Biochemist: The target is YxjI from Ligilactobacillus: MIQIRKLYTRRDMFEIGTQLTFRDSDKKIIYFLSGHLGGHQGRIDLFDIQGKLLAEARQKSLGFFPKFIFLEDGHYAGSLRRYYGINHDMLFVKKLNWFIFGNLFTFNYKVFKGRDCIMKIHEVTLPDGGNYLEFEISHKEYEPLCLCIASILDYWAKMRNPSRSKQTELNNNLNVNYS

The starting minibinder is: EEYTPEEEFILAFMDLFIDFAQKTNDDDDDDDFSEEEDEKLQLFVSEFEKPLDNGGNIDLFLFFFFQ

Co-folded model of the target and the binder:
Amino acid sequence: MIQIRKLYTRRDMFEIGTQLTFRDSDKKIIYFLSGHLGGHQGRIDLFDIQGKLLAEARQKSLGFFPKFIFLEDGHYAGSLRRYYGINHDMLFVKKLNWFIFGNLFTFNYKVFKGRDCIMKIHEVTLPDGGNYLEFEISHKEYEPLCLCIASILDYWAKMRNPSRSKQTELNNNLNVNYS
Amino acid sequence: EEYTPEEEFILAFMDLFIDFAQKTNDDDDDDDFSEEEDEKLQLFVSEFEKPLDNGGNIDLFLFFFFQ
Repeated sequence: MIQIRKLYTRRDMFEIGTQLTFRDSDKKIIYFLSGHLGGHQGRIDLFDIQGKLLAEARQKSLGFFPKFIFLEDGHYAGSLRRYYGINHDMLFVKKLNWFIFGNLFTFNYKVFKGRDCIMKIHEVTLPDGGNYLEFEISHKEYEPLCLCIASILDYWAKMRNPSRSKQTELNNNLNVNYS
Repeated sequence: EEYTPEEEFILAFMDLFIDFAQKTNDDDDDDDFSEEEDEKLQLFVSEFEKPLDNGGNIDLFLFFFFQ
């Protein structure tokens, strides 16, 4: 059965050693994510609200093009690789045969399993004025790995794209100056 | 869920990429990609993306890569 639900996270709250929450459209917490990236032993873990570890991503390399592996319920679930193109990022998850296409500047990504789009990611500004990432995920069982993927993409987009990082810093400085 | 013409083109690319990746991986290992596999896959992406960006002909691209 295909059921699409929307999940949300605040985009500016991820830090090493802190927890990121993913909430549904009713603001109910559905998942926690914690960990750190940027080192050869970088690791993020995704938990349900009871604290059960559902999925994890482990960083396996350094540099501009880090390799990741995924585990689900303690078992190898696939390997993430990023391939560079002129106009967009393309990532592939070995074993699952999932493709991730998107644009670093607009931060709009889609994840495909075969011909089915199983996740869409984009920025939204909600009525509270906050900047969020919105996730549409087709099946509940895909959510843990999809959210690990999304968290990796958001982290590295901010750290690996100088134009996006520079624009984010300028926007934050302007907001501080006006408040 | 409806796909744009560009998305349909990318979906066809994904089928070809999987075919190409399977043909270059002879070891049947569940481990990570080898460095050689990564280079071949990166080349495939780079050559395919050029035609896609310029309205390239995906059938011609297939012909050159799978001959």

Structural biologist: Every structure and outcome here comes from computational prediction, not measurement.

Biochemist: Suppose the binder gets Leu11Val + Val45Glu. What happens?

Structural biologist: Predicted binding weakens, so the starting design stays. Leu11 originally rests against the target's Phe112 and Arg115, and Val45 against its Tyr83 and Met90. The mutant has no reliable placement. Burying a charge could be costly, but the changes aren't separated here.

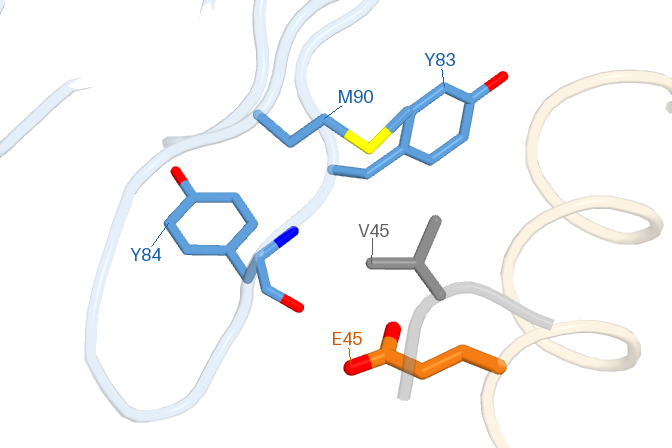
Val45Glu overlaid on the earlier pose, with the old side chain gray, the new one orange, and target Tyr83, Tyr84 and Met90 blue. These views use one predicted model apiece and draw its polar contacts as dashes; some don't hold up in repeat predictions, and the text doesn't count them.

Biochemist: True or false: Asp31Arg binds less well than the starting design.

Structural biologist: False; it is predicted to bind far better, and is carried forward. This loop residue goes from grazing target Tyr76 to making backbone hydrogen bonds with Tyr76 and Lys94. Arginine sits near that lysine's like charge, so loop shape may matter more than charge attraction.

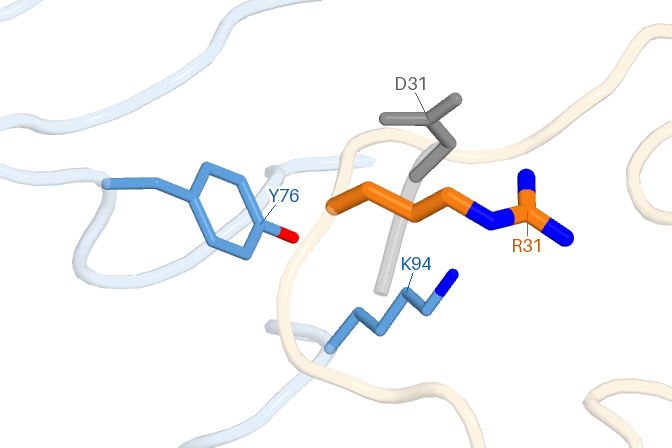
Asp31Arg with target Tyr76 and Lys94.

Biochemist: Does Arg31Glu + Phe63Glu weaken or strengthen the association?

Structural biologist: It weakens it in the prediction. Residue 31 keeps its backbone bond to target Lys94 but loses the one to Tyr76, and residue 63, in helix 3, stops brushing target Asn87. Either change could be responsible.

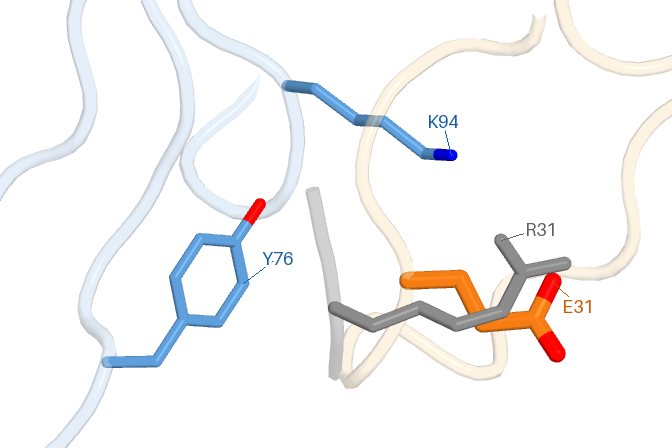
Arg31Glu with target Tyr76 and Lys94.

Biochemist: Does Asp38Glu bind more tightly than the best design so far?

Structural biologist: No, predicted binding is weaker. Asp38, in helix 2, forms salt bridges with target Lys67 and Arg81. Glutamate keeps Arg81 and bonds to Tyr83 but loses Lys67, so its extra length may fit less well in this setting.

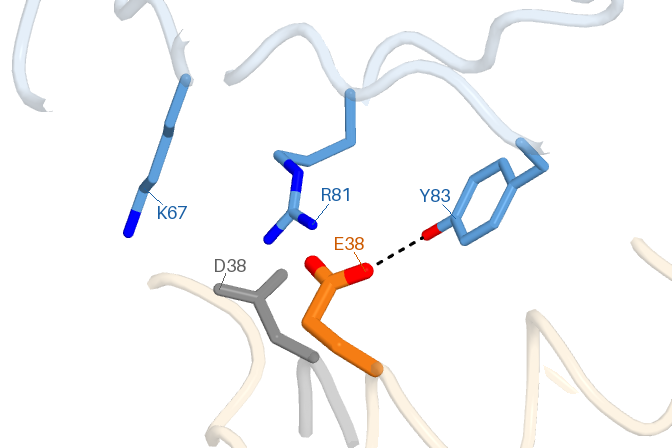
Asp38Glu with target Lys67, Arg81 and Tyr83.

Biochemist: What would happen with Asp29Glu?

Structural biologist: Little change is predicted. The loop aspartate lies against target Lys95, whereas glutamate only skims Tyr76, Lys94 and Lys95. That close contact seems dispensable, though Asp29 stays.

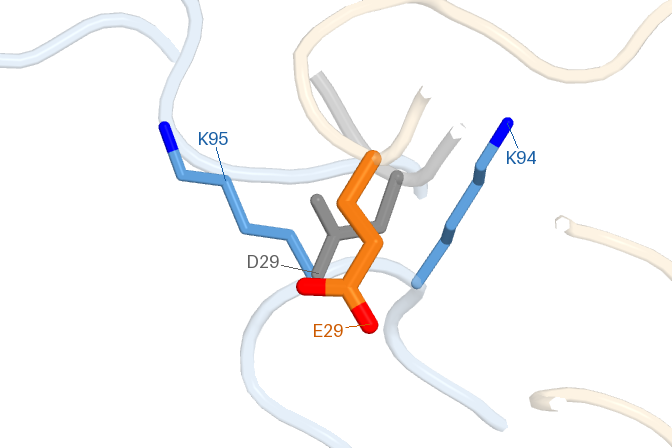
Asp29Glu with target Lys94 and Lys95.

Biochemist: True or false: Glu8Gln + Asp32Asn reduces binding.

Structural biologist: True, it is predicted to bind far less well, with no dependable pose. Glu8 in helix 1 pairs with target Arg115, while Asp32 in the loop pairs with target Arg81 and contacts Ile69, Ser79 and Lys94. Neutral amides cannot form those salt bridges, a plausible cause, though I can't apportion the loss.

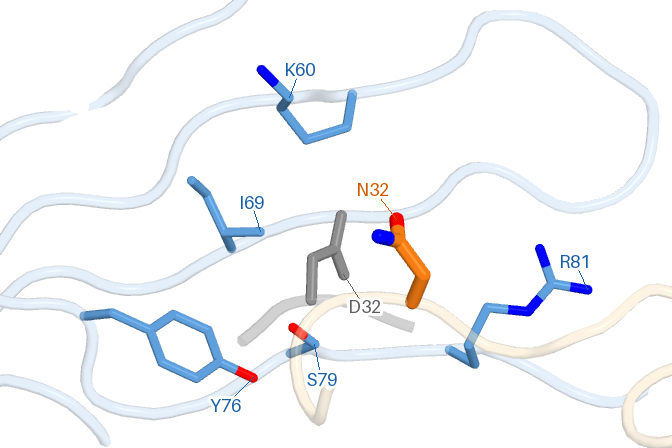
Asp32Asn with target Ile69, Ser79 and Arg81.

Biochemist: Does Phe17Val weaken or strengthen binding?

Structural biologist: It weakens modelled binding. From helix 1, Phe17 nestles among target Tyr83, Met90, Phe92 and Phe99. Valine makes no lasting contact, probably because it is too short to reach this hydrophobic patch.

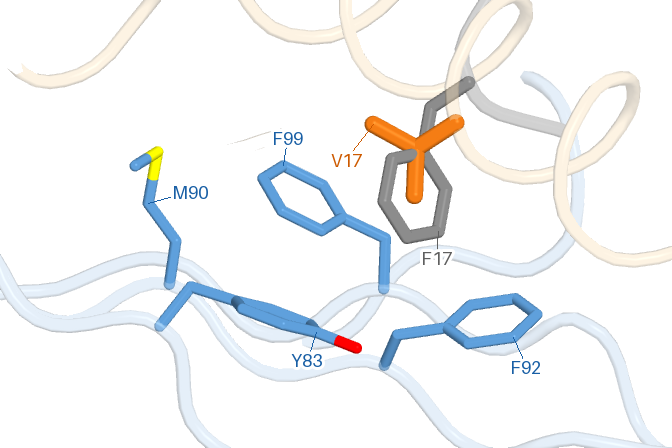
Phe17Val with target Tyr83, Met90, Phe92 and Phe99.

Biochemist: Does the Phe66His mutant bind more tightly?

Structural biologist: No, predicted binding is essentially unchanged, and Phe66 stays. It only grazes target His88 from helix 3, and histidine has no consistent contact, suggesting a peripheral position.

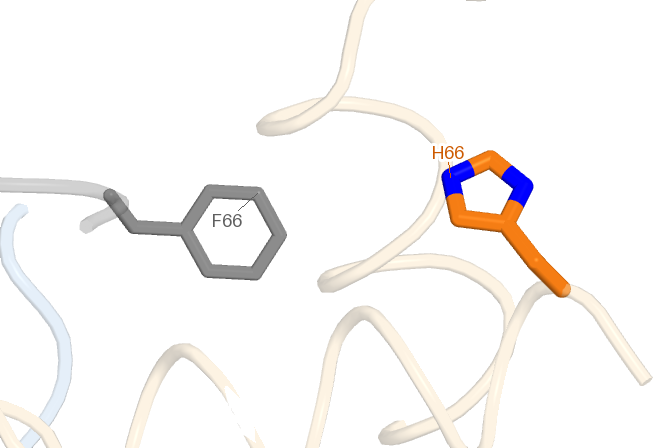
Phe66His, with the old binder overlaid on the new pose and no target residue close enough to draw.

Biochemist: Suppose we introduce Phe33Tyr. What follows?

Structural biologist: Predicted binding falls sharply. This loop ring fits against target Ser79, Arg81, Phe92 and Lys94, but tyrosine keeps only Lys94, and neighboring loop contacts disappear too. The site apparently cannot accommodate the added hydroxyl.

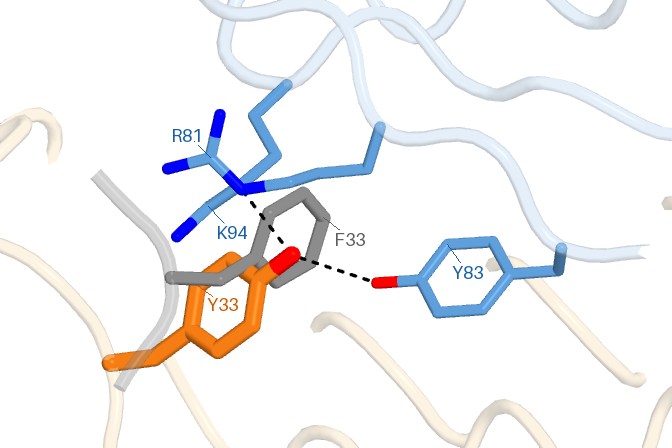
Phe33Tyr, with the old binder overlaid on the new pose, beside target Arg81, Tyr83 and Lys94.

Biochemist: True or false: Phe66Tyr binds less well than the best design so far.

Structural biologist: False; it is predicted to bind about as well, and isn't adopted. The faint touch on target His88 goes, and nothing else shifts.

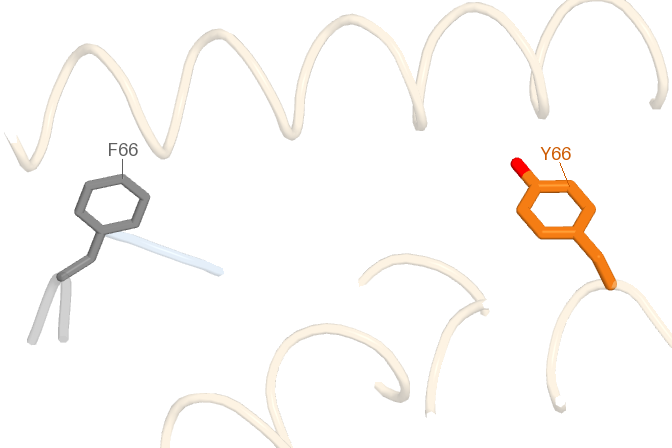
Phe66Tyr, with the old binder overlaid on the new pose and no target residue close enough to draw.

Biochemist: Does Glu37Leu weaken or strengthen the association?

Structural biologist: It strengthens it in the prediction, and joins Arg31. Surprisingly, this helix 2 residue gives up a salt bridge to target Lys94, which leucine hardly touches. Binder Asp30 gains a backbone bond to that lysine, and Arg31 one to target Ser79, so the benefit may come from the loop resettling.

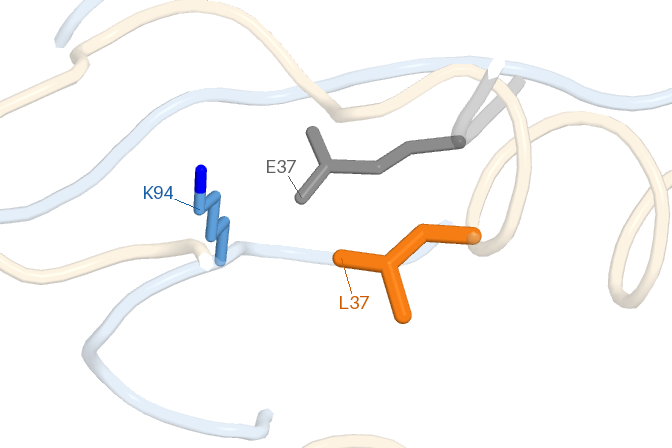
Glu37Leu, with the old binder overlaid on the new pose, beside target Lys94.

Biochemist: Does Ala12Phe bind more tightly than that design?

Structural biologist: No, computed binding is far weaker. Both side chains merely brush target Arg115 from helix 1. Contacts shift around binder Asp38 and Glu49, but they don't explain so large a loss.

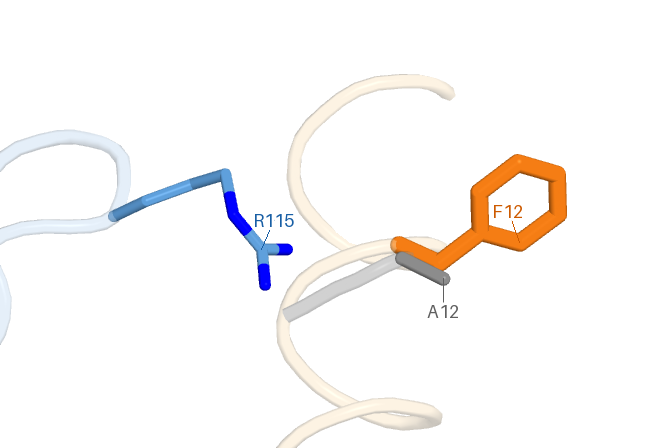
Ala12Phe with target Arg115.

Biochemist: What would Tyr3Glu + Gln42Leu do?

Structural biologist: It is expected to weaken binding. Near the binder's N-terminus, Tyr3 leans on target Phe112 and hydrogen-bonds to the backbone of Arg115 and Cys117; glutamate does neither. In helix 2, Leu42 still touches target Tyr83 but cannot make glutamine's bond to the Tyr84 backbone. Either loss could matter.

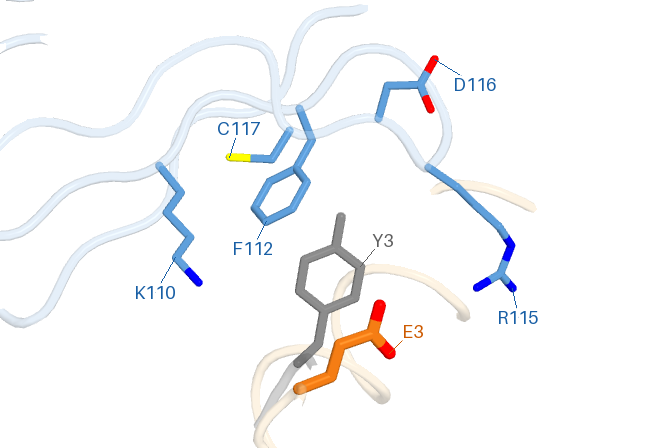
Tyr3Glu with target Phe112, Arg115 and Cys117.

Biochemist: True or false: Ile10Val + Arg31Glu reduces binding.

Structural biologist: False; predicted binding improves, and both changes are kept. Val10, in helix 1, preserves isoleucine's contacts with target Phe99 and Phe101. Glu31 retains target Tyr76 and Ser79 and adds Ile69, while binder Asp26, Asp27 and Asp28 engage target Lys94 or Lys95. An acidic loop plausibly suits this basic surface, but Arg31Glu fares worse alongside Phe63Glu in the earlier design, and neither change here can claim sole credit.

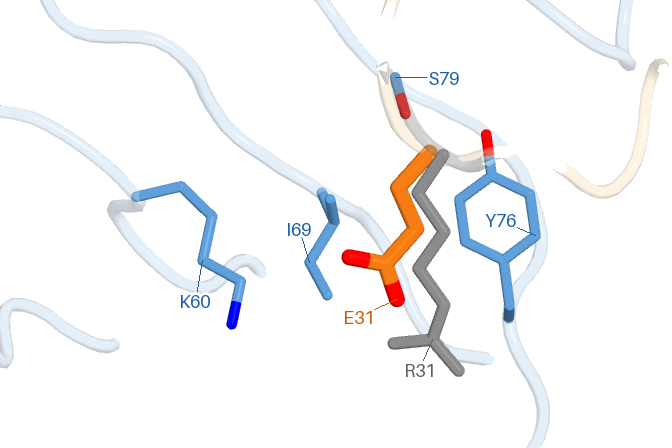
Arg31Glu with target Lys60, Ile69, Tyr76 and Ser79.

Biochemist: Does Leu52Phe weaken or strengthen binding?

Structural biologist: It weakens predicted binding. Neither side chain at this helix 2 position steadily touches the target, so the contacts leave the result unexplained.

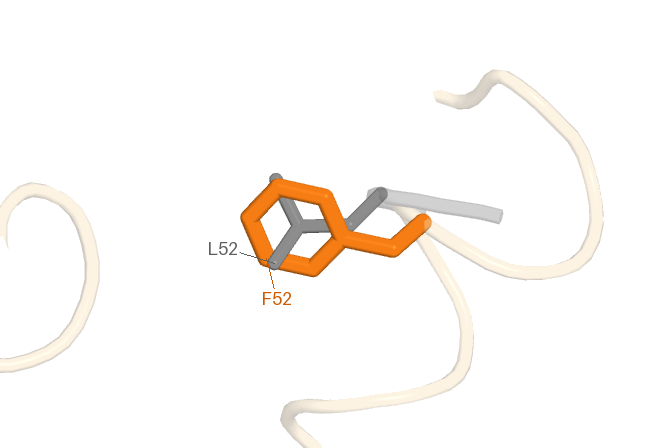
Leu52Phe, with no target residue close enough to draw.

Biochemist: Does Asp38Glu + Leu52Phe bind more tightly than the best design so far?

Structural biologist: No, modelled binding is weaker. Glu38 keeps target Tyr83 and adds a salt bridge to Arg81, but binder Phe33 loses its hold on Ser79 and Arg81. Residue 52 remains out of contact, and since Leu52Phe is unfavorable alone, glutamate needn't be the cause.

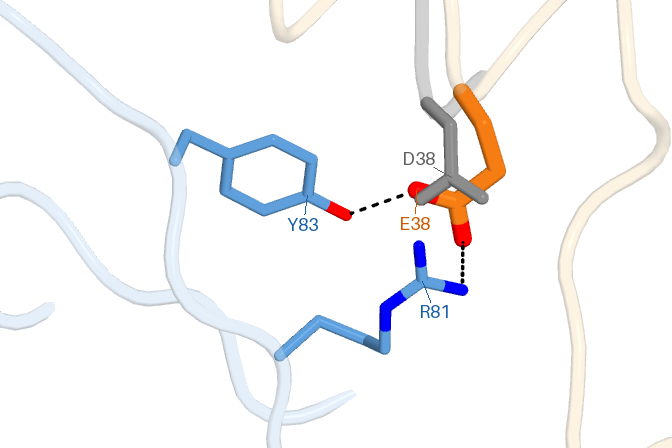
Asp38Glu with target Arg81 and Tyr83.

Biochemist: Suppose the mutant is Asp38Glu + Leu60Asp. What then?

Structural biologist: Hardly any change is predicted, and neither is kept. Residue 38 trades target Tyr83 for a salt bridge with Arg81, while binder Asp32 switches from Arg81 to Lys67, perhaps an even exchange. Residue 60, in helix 3, has no steady contact either way.

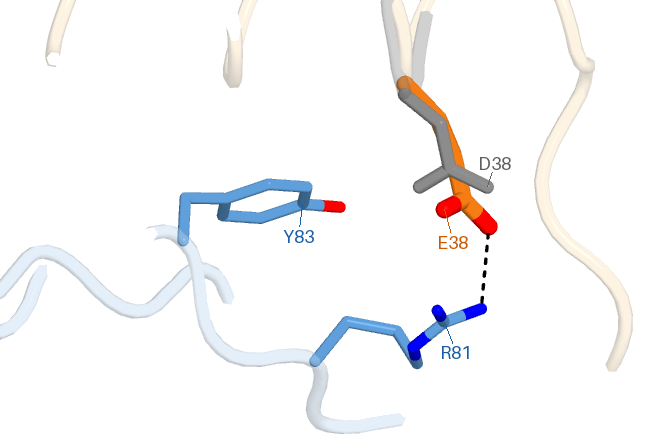
Asp38Glu with target Arg81 and Tyr83.

Biochemist: True or false: Leu11Val alone binds less well.

Structural biologist: False; it is predicted to bind about as well, and Leu11 stays. Valine still reaches target Phe112 and Arg115. That points to Val45Glu as the first mutant's problem, although the surrounding design now differs.

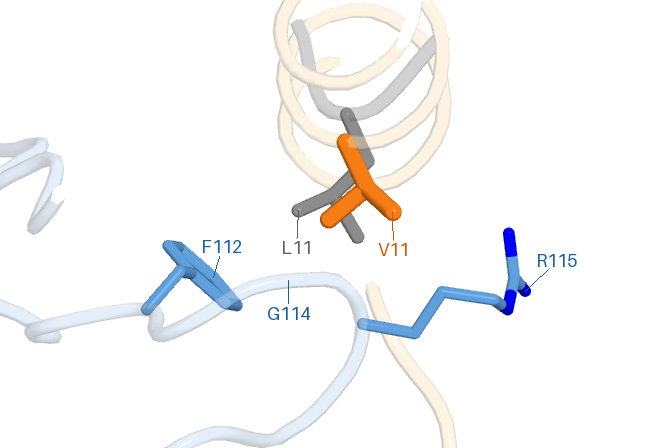
Leu11Val with target Phe112, Gly114 and Arg115.

Biochemist: Which design is best overall?

Structural biologist: The one carrying Ile10Val + Asp31Glu + Glu37Leu. It is predicted to bind far better than the start, with a confidently modelled interface: EEYTPEEEFVLAFMDLFIDFAQKTNDDDDDEDFSEELDEKLQLFVSEFEKPLDNGGNIDLFLFFFFQ

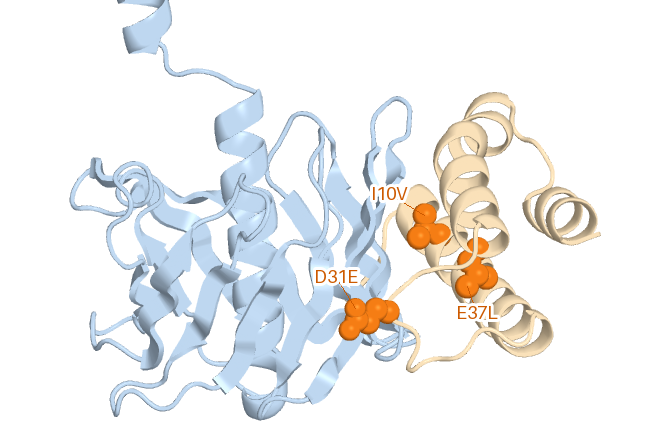
The final complex, with the target pale blue, the binder pale orange and side chains that differ from the start as orange spheres.

Biochemist: What does this target want from a binder?

Structural biologist: The predictions favor a hydrophobic center bordered by acids. Binder positions 10, 11, 14, 17 and 18 cover target Phe92, Phe99, Phe101 and Phe112, while Leu41 and Val45 cover Tyr83 and Met90. Valine seems sufficient at 10 and 11, but phenylalanine is preferred at 17 and at loop position 33.

Around that center, binder Glu7, Glu8 and Asp15 pair with target Lys110 or Arg115, and the acidic loop meets Arg81, Lys94 and Lys95 through salt bridges and backbone bonds. Binder Tyr3 and Gln42 supply hydrogen bonds to the target's backbone. Leucine is favored at 37, and the better designs have something longer than aspartate at 31.

The predictions argue against tyrosine at 33, valine at 17 and phenylalanine at 12 or 52, and show no gain from lengthening Asp38. Less certainly, because the changes come in pairs, they discourage a charge at 45, neutralizing Glu8 and Asp32, or replacing Tyr3 and Gln42.